The target is a MarR-type helix-turn-helix domain protein from Lactobacillaceae, and the binder is an 80-residue minibinder.

Target sequence: MEKLTYFKTEIDPALVTLASQLASGDEFEKTWISSRLADPELAAIVDQLSIINMHTLRAIAVHHLINGVALAEKLGVTRGTISKSTKKLLQLALIQQEKHPDNQKEIHYRLTPAGTAINAQHQALDTYLNQQAQQVVSQFSETDLHNIASFLAKMGQIRKRH

Starting binder: NARIDRLRRRPTRMVRAQMGEFGNWWDVARAALALALLTAAAATDDPDERDRLARQARKLLRLILGDDFDDDDDDDDRRR

Predicted starting complex, target first:
Amino acid sequence: MEKLTYFKTEIDPALVTLASQLASGDEFEKTWISSRLADPELAAIVDQLSIINMHTLRAIAVHHLINGVALAEKLGVTRGTISKSTKKLLQLALIQQEKHPDNQKEIHYRLTPAGTAINAQHQALDTYLNQQAQQVVSQFSETDLHNIASFLAKMGQIRKRH
Amino acid sequence: NARIDRLRRRPTRMVRAQMGEFGNWWDVARAALALALLTAAAATDDPDERDRLARQARKLLRLILGDDFDDDDDDDDRRR
Repeated sequence: MEKLTYFKTEIDPALVTLASQLASGDEFEKTWISSRLADPELAAIVDQLSIINMHTLRAIAVHHLINGVALAEKLGVTRGTISKSTKKLLQLALIQQEKHPDNQKEIHYRLTPAGTAINAQHQALDTYLNQQAQQVVSQFSETDLHNIASFLAKMGQIRKRH
Repeated sequence: NARIDRLRRRPTRMVRAQMGEFGNWWDVARAALALALLTAAAATDDPDERDRLARQARKLLRLILGDDFDDDDDDDDRRR
């Protein structure tokens, strides 16, 4: 009885607020990045980038000599998603293709100066957001975190068919 | 519903891969919310509620993957 009241007054509104923030788009992220770039042409390019484009750019920067198959595996997306993402990054001149020095049939990517500038701000944003998340996580015990994960999984299954 | 089950595979892969990856928690949470919405959609018998949950999940997936993710992405998975 009191558990249902607590759910309705505390948990349910918190879930609605969080979902609203997650669904509000990426204006915060894009503004954070573009406001730290002096070149307005780079800021306009940032507006054209999806979240997966940004993570593709970072993965190329971090994993030297990485190919599309490996990118898809590391980012948890399909090879087609990576093909579209790298094509867009190529078209925007943020990356360029290179052949692997030991295997000239294998195409790898590296960042251009424009890609490096955008990625540096994206990495700084990722670091900032992850530090903020780590501060939140540190406020909870391991048991708390386990129970949160269990609650979310169970709520996701209340409408399942039998 | 085969369409909901297929769509659910996208955020499932993203959540699994981003454990210990270069992303940030906020983008993982977006994928996790899409997964939760599609799990609920798969569990409901009400087609109107199912469609509503799927639309919300698709909005999140478009935010993450870009506007063109809806086209026949199943063919891309077959290129293994």

The site is mostly helical. On the target, Leu22, Ile51 and Ile52 offer hydrophobic surface near the acidic Asp26 and Glu29. His55, His63, Lys74 and Leu75 form a second patch, and Asp126 through Ala133 a third. Every binding verdict here comes from a prediction, and the structures too are computed rather than measured.

Let's talk about step 1, Trp26→Arg/Ile64→Ala in the binder. Trp26 rests against target Leu18, Gln21 and Leu22, while Ile64 shares a backbone hydrogen bond with target Ile52. The pair hurts predicted binding. Arg26 forms a salt bridge with target Glu29, but Ala64 loses the backbone bond and the binder shifts position. Either substitution could be responsible.

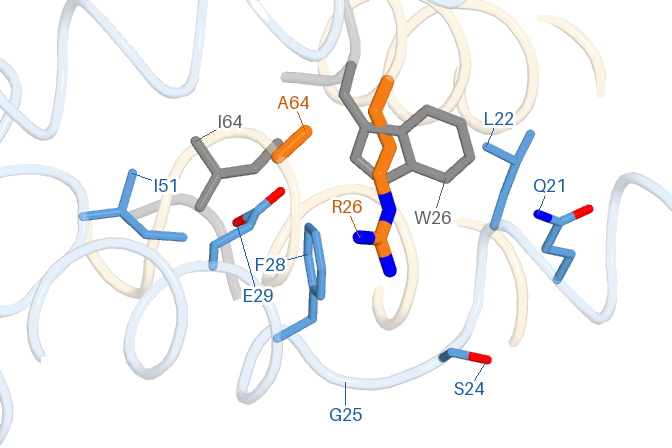
Trp26→Arg/Ile64→Ala near target Gln21, Leu22, Glu29 and Ile51, with old side chains gray, new ones orange and target residues blue. The close-ups each come from a single predicted structure, whose polar contacts are dashed; the discussion ignores those that don't recur across predictions.

Step 2 is Ala17→Gly/Trp25→Leu. Ala17, in a loop, grazes target Glu73 through Gly76. Trp25, in helix 2, lies on target Ala133 and bonds to Asn130 through its backbone. In this model, the pair appears to leave binding about the same. Leu25 makes only glancing contact, while binder Gln18 gains a backbone bond to target Lys74, so losses and gains may cancel. The start remains the best design so far.

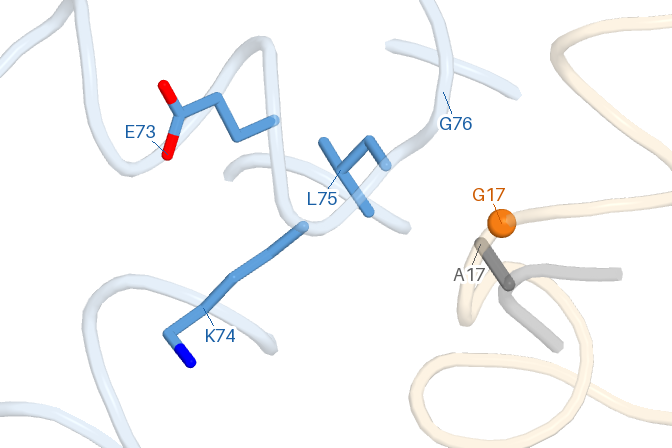
Ala17→Gly beside target Glu73, Lys74, Leu75 and Gly76.

Step 3 makes Asp27→Ala/Arg30→Tyr in helix 2. Asp27 hydrogen-bonds to target His55. Arg30 pairs with target Glu29 and bonds to the backbone of Leu22 and Gly25. Predicted binding deteriorates sharply. No reliable bound arrangement emerges, plausibly because so much of the polar network goes at once.

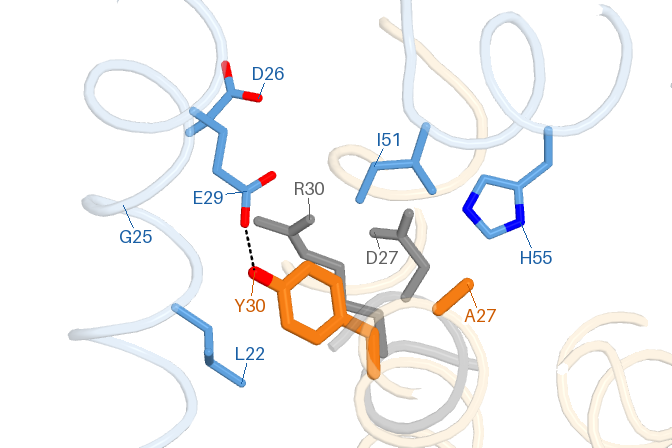
Asp27→Ala/Arg30→Tyr with target Leu22, Gly25, Glu29 and His55.

Now take step 4, Leu63→Gly in helix 3, where the leucine nestles against target Gly25, Asp26 and Ile51. It hurts predicted binding badly, and the binder cannot be placed with confidence. Glycine has no side chain to pack with and may also loosen the helix.

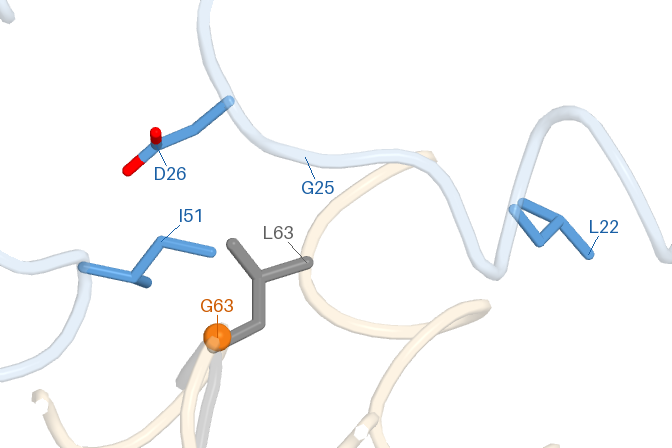
Leu63→Gly with target Gly25, Asp26 and Ile51.

Step 5, Leu63→Lys, puts a positive charge at the same contact. In the model, it appears to leave the binder worse at binding. Lys63 hydrogen-bonds to the backbone of target Asp26, which seems not to repay the lost leucine packing.

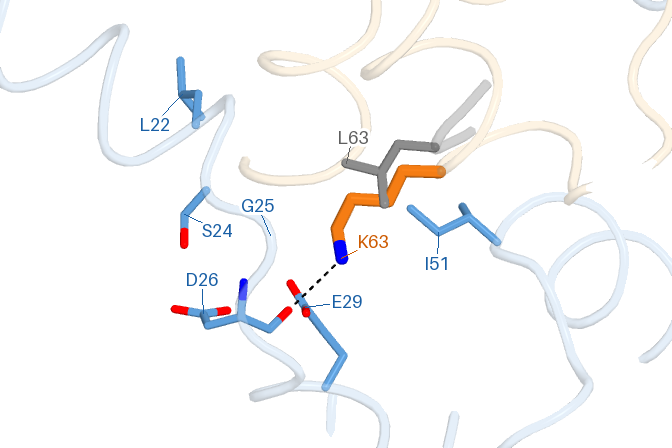
Leu63→Lys with target Gly25, Asp26, Glu29 and Ile51.

Step 6 tries a negative charge in place of that leucine, Leu63→Glu: modelled binding falls steeply, with no dependable placement. Repulsion from target Asp26 and Glu29 could explain why glutamate fares worse than lysine.

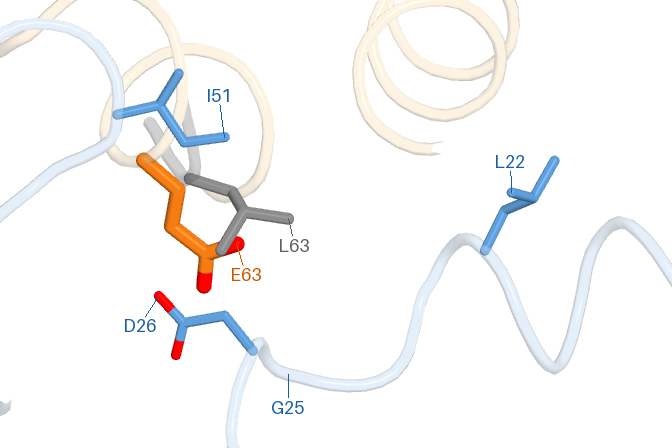
Leu63→Glu with target Gly25, Asp26 and Ile51.

Let's look at step 7, Ala17→Gly/Trp26→Arg, still on the starting binder. Ala17 skims the target around Lys74, and Trp26 lies against target Leu18, Gln21 and Leu22. The pair helps predicted binding, and both substitutions carry forward in the best design so far.

Arg26 forms a salt bridge with target Glu29, bonds to the Gln21 backbone and lies along Leu22 and Leu129. Arginine's hydrocarbon stem and charged tip seem well matched to a greasy surface with an acid at its edge. Binder Gln18 again bonds to target Lys74, as in step 2, perhaps because glycine lets the loop adjust. Neither substitution is tested alone, so the credit cannot be divided, though the result casts suspicion on Ile64→Ala in step 1.

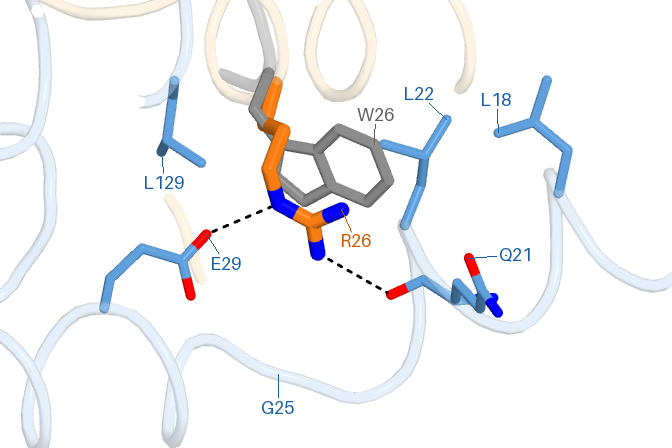
Trp26→Arg among target Gln21, Leu22, Glu29 and Leu129.

Step 8 is Met19→Asp, at a loop residue that leans on target His55. The model suggests it leaves the binder far worse at binding. Asp19 finds no stable contact, and binder Gln18 loses its bond to target Lys74. A short, charged side chain probably cannot cover the histidine ring as methionine does.

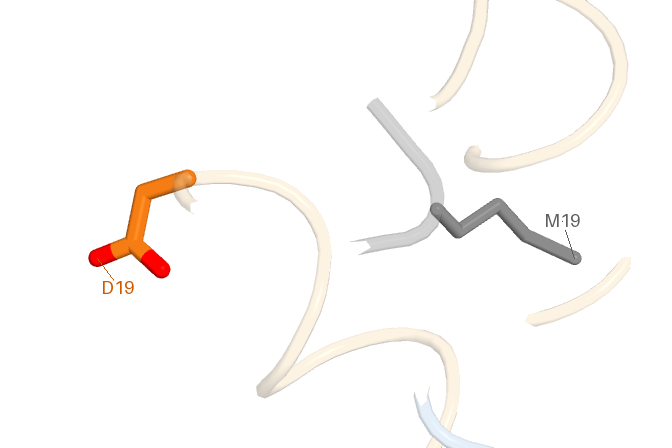
Met19→Asp, with the old binder overlaid on the new pose and no target residue near enough to draw.

Step 9, Arg26→Tyr, replaces the arginine that reaches target Gln21, Leu22, Glu29 and Leu129. Computed binding deteriorates greatly against the best design so far. Of those partners, Tyr26 keeps only Leu129, which suggests that arginine's charge and reach matter more here than bulk.

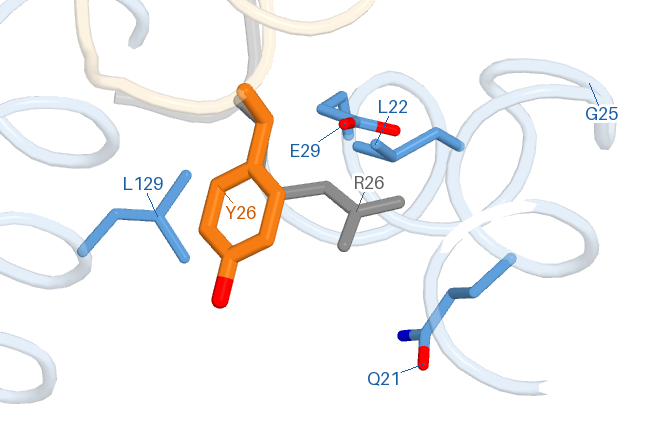
Arg26→Tyr with target Gln21, Leu22, Glu29 and Leu129.

Consider step 10, Leu65→Phe, at a helix 3 residue that sits against target Ile52. It hurts predicted binding. The ring touches both Ile52 and Thr81 of the target, but binder Met14 and Gln18 lose their backbone bonds to target Gly76 and Lys74. The extra bulk may nudge that part of the interface apart.

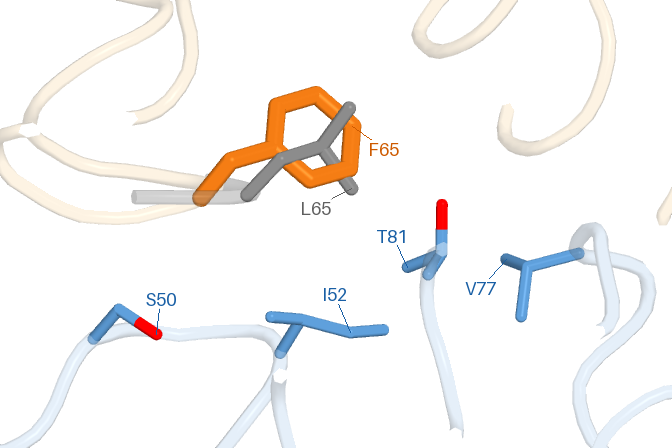
Leu65→Phe with target Ile52, Val77 and Thr81.

Step 11 is Phe22→Tyr, in the binder loop before helix 2. The phenylalanine is surrounded by target His55, Arg58, Ala59, His63, Lys74 and Leu75. In this model, the substitution appears to leave the binder better at binding. Tyr22 keeps all those neighbors and adds a hydrogen bond to target His63, so the gain likely comes from the new hydroxyl. It joins Gly17 and Arg26 in the best design so far.

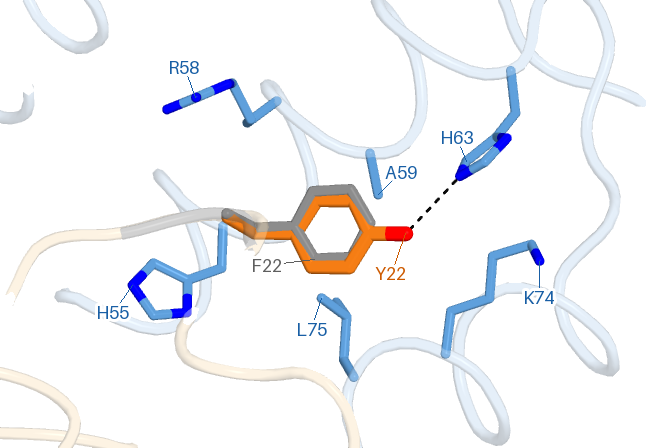
Phe22→Tyr among target His55, Arg58, Ala59, His63, Lys74 and Leu75.

Step 12 makes Ala29→Ile/Arg30→Glu. Both old residues touch target Leu22, and Arg30 also holds its salt bridge to target Glu29. Predicted binding drops a long way. Ile29 still meets that leucine, but Glu30 loses the bridge and the bonds to the target backbone. Charge reversal beside an acid is the likelier cause, although the isoleucine may contribute.

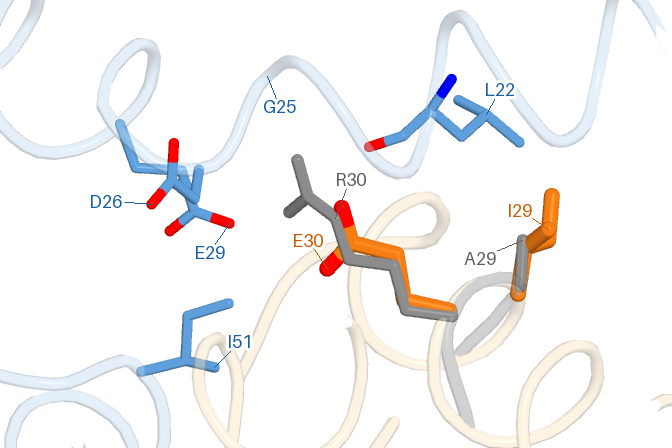
Ala29→Ile/Arg30→Glu with target Leu22, Gly25, Glu29 and Ile51.

Let's turn to step 13, which repeats Leu65→Phe against target Ile52, now with Tyr22 in the binder. It hurts predicted binding here too. Phe65 again reaches target Thr81, while binder Arg13 comes off target Gly76 and binder Gln18 loses its bond to target Lys74. As before, a local gain seems to cost contacts elsewhere.

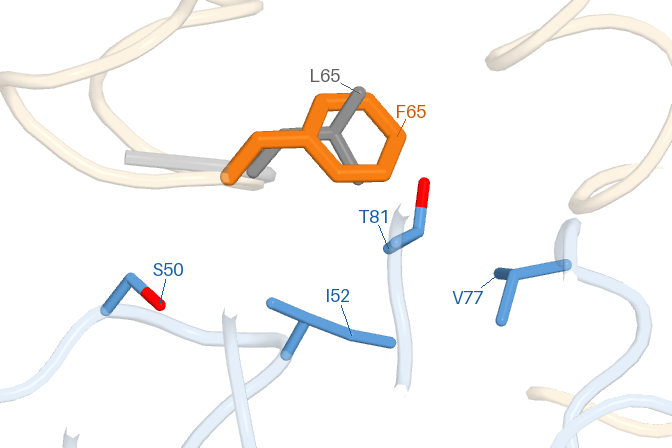
Leu65→Phe beside target Ser50, Ile52, Val77 and Thr81.

Step 14, Arg30→Phe, changes only the arginine that engages target Leu22, Gly25, Glu29 and Ile51. In the model, it appears to leave the binder much worse off, with no trustworthy bound structure. A phenyl ring offers neither charge nor hydrogen bond donors, and losing arginine's polar network would also account for steps 3 and 12.

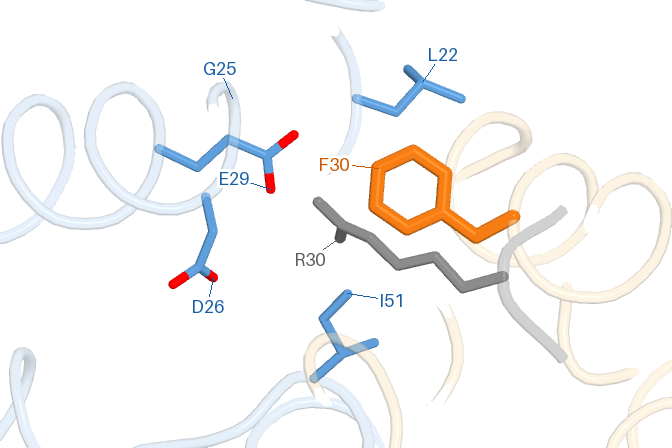
Arg30→Phe with target Leu22, Gly25, Glu29 and Ile51.

Step 15 is Leu65→Ser, at the contact with target Ile52: computed binding deteriorates severely. Serine only brushes target Ile52 and Thr81, and is probably too small and polar to cover them. Taken with the phenylalanine results, this points to a need for a medium-sized hydrophobic side chain.

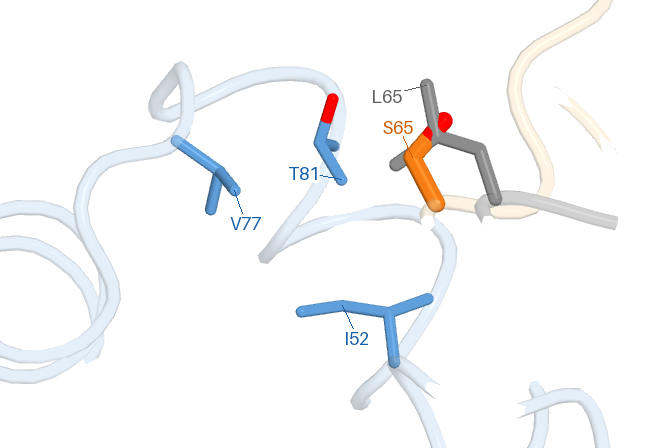
Leu65→Ser with target Ile52, Val77 and Thr81.

Now for step 16, Trp25→Phe/Ile64→Glu. Trp25 covers target Leu129 and Ala133 and hydrogen-bonds to Asn130 and the Leu129 backbone. Ile64 rests on target Ile51 and shares a backbone bond with Ile52. The pair hurts predicted binding. Phe25 retains only target Ala133, and Glu64 keeps the backbone bond but loses the packing. Either loss could explain the result.

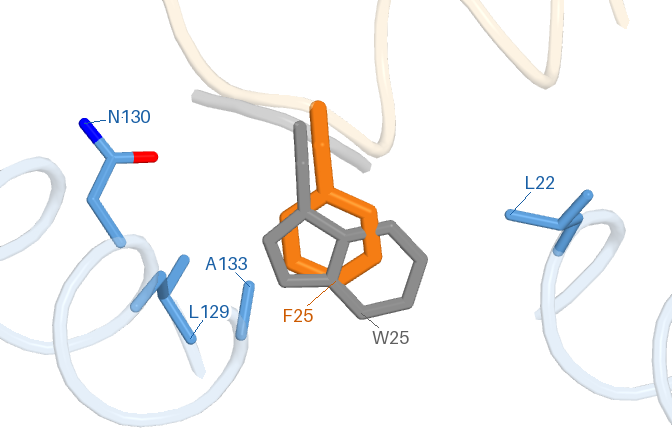
Trp25→Phe with target Leu22, Leu129, Asn130 and Ala133.

The best design overall comes from step 11 and carries Ala17→Gly/Phe22→Tyr/Trp26→Arg. It is predicted to bind far better than the start, with a confidently modelled interface.

Final binder: NARIDRLRRRPTRMVRGQMGEYGNWRDVARAALALALLTAAAATDDPDERDRLARQARKLLRLILGDDFDDDDDDDDRRR

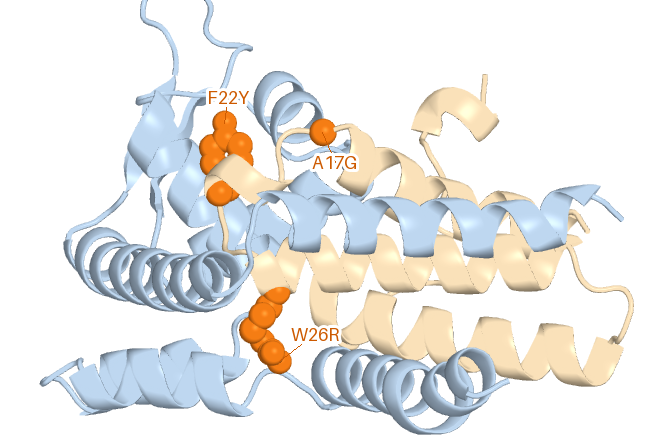
The final complex, with the target pale blue, the binder pale orange and side chains that differ from the start as orange spheres.

So what does this target want? The predictions favor arginines at binder positions 26 and 30, each lying on target Leu22, pairing with Glu29 and bonding to nearby backbone. In the binder loop they favor tyrosine at 22 to reach target His63 and methionine at 19 against target His55. Helix 3 does best with leucines at 63 and 65. Glycine at 17, tryptophan at 25 and isoleucine at 64 also belong to the favored design, though their evidence comes only from paired substitutions.

The predictions argue against trading either arginine for an aromatic ring, putting an acid at 19 or 30, using glycine or a charged residue at 63, and making 65 either bulkier or small and polar.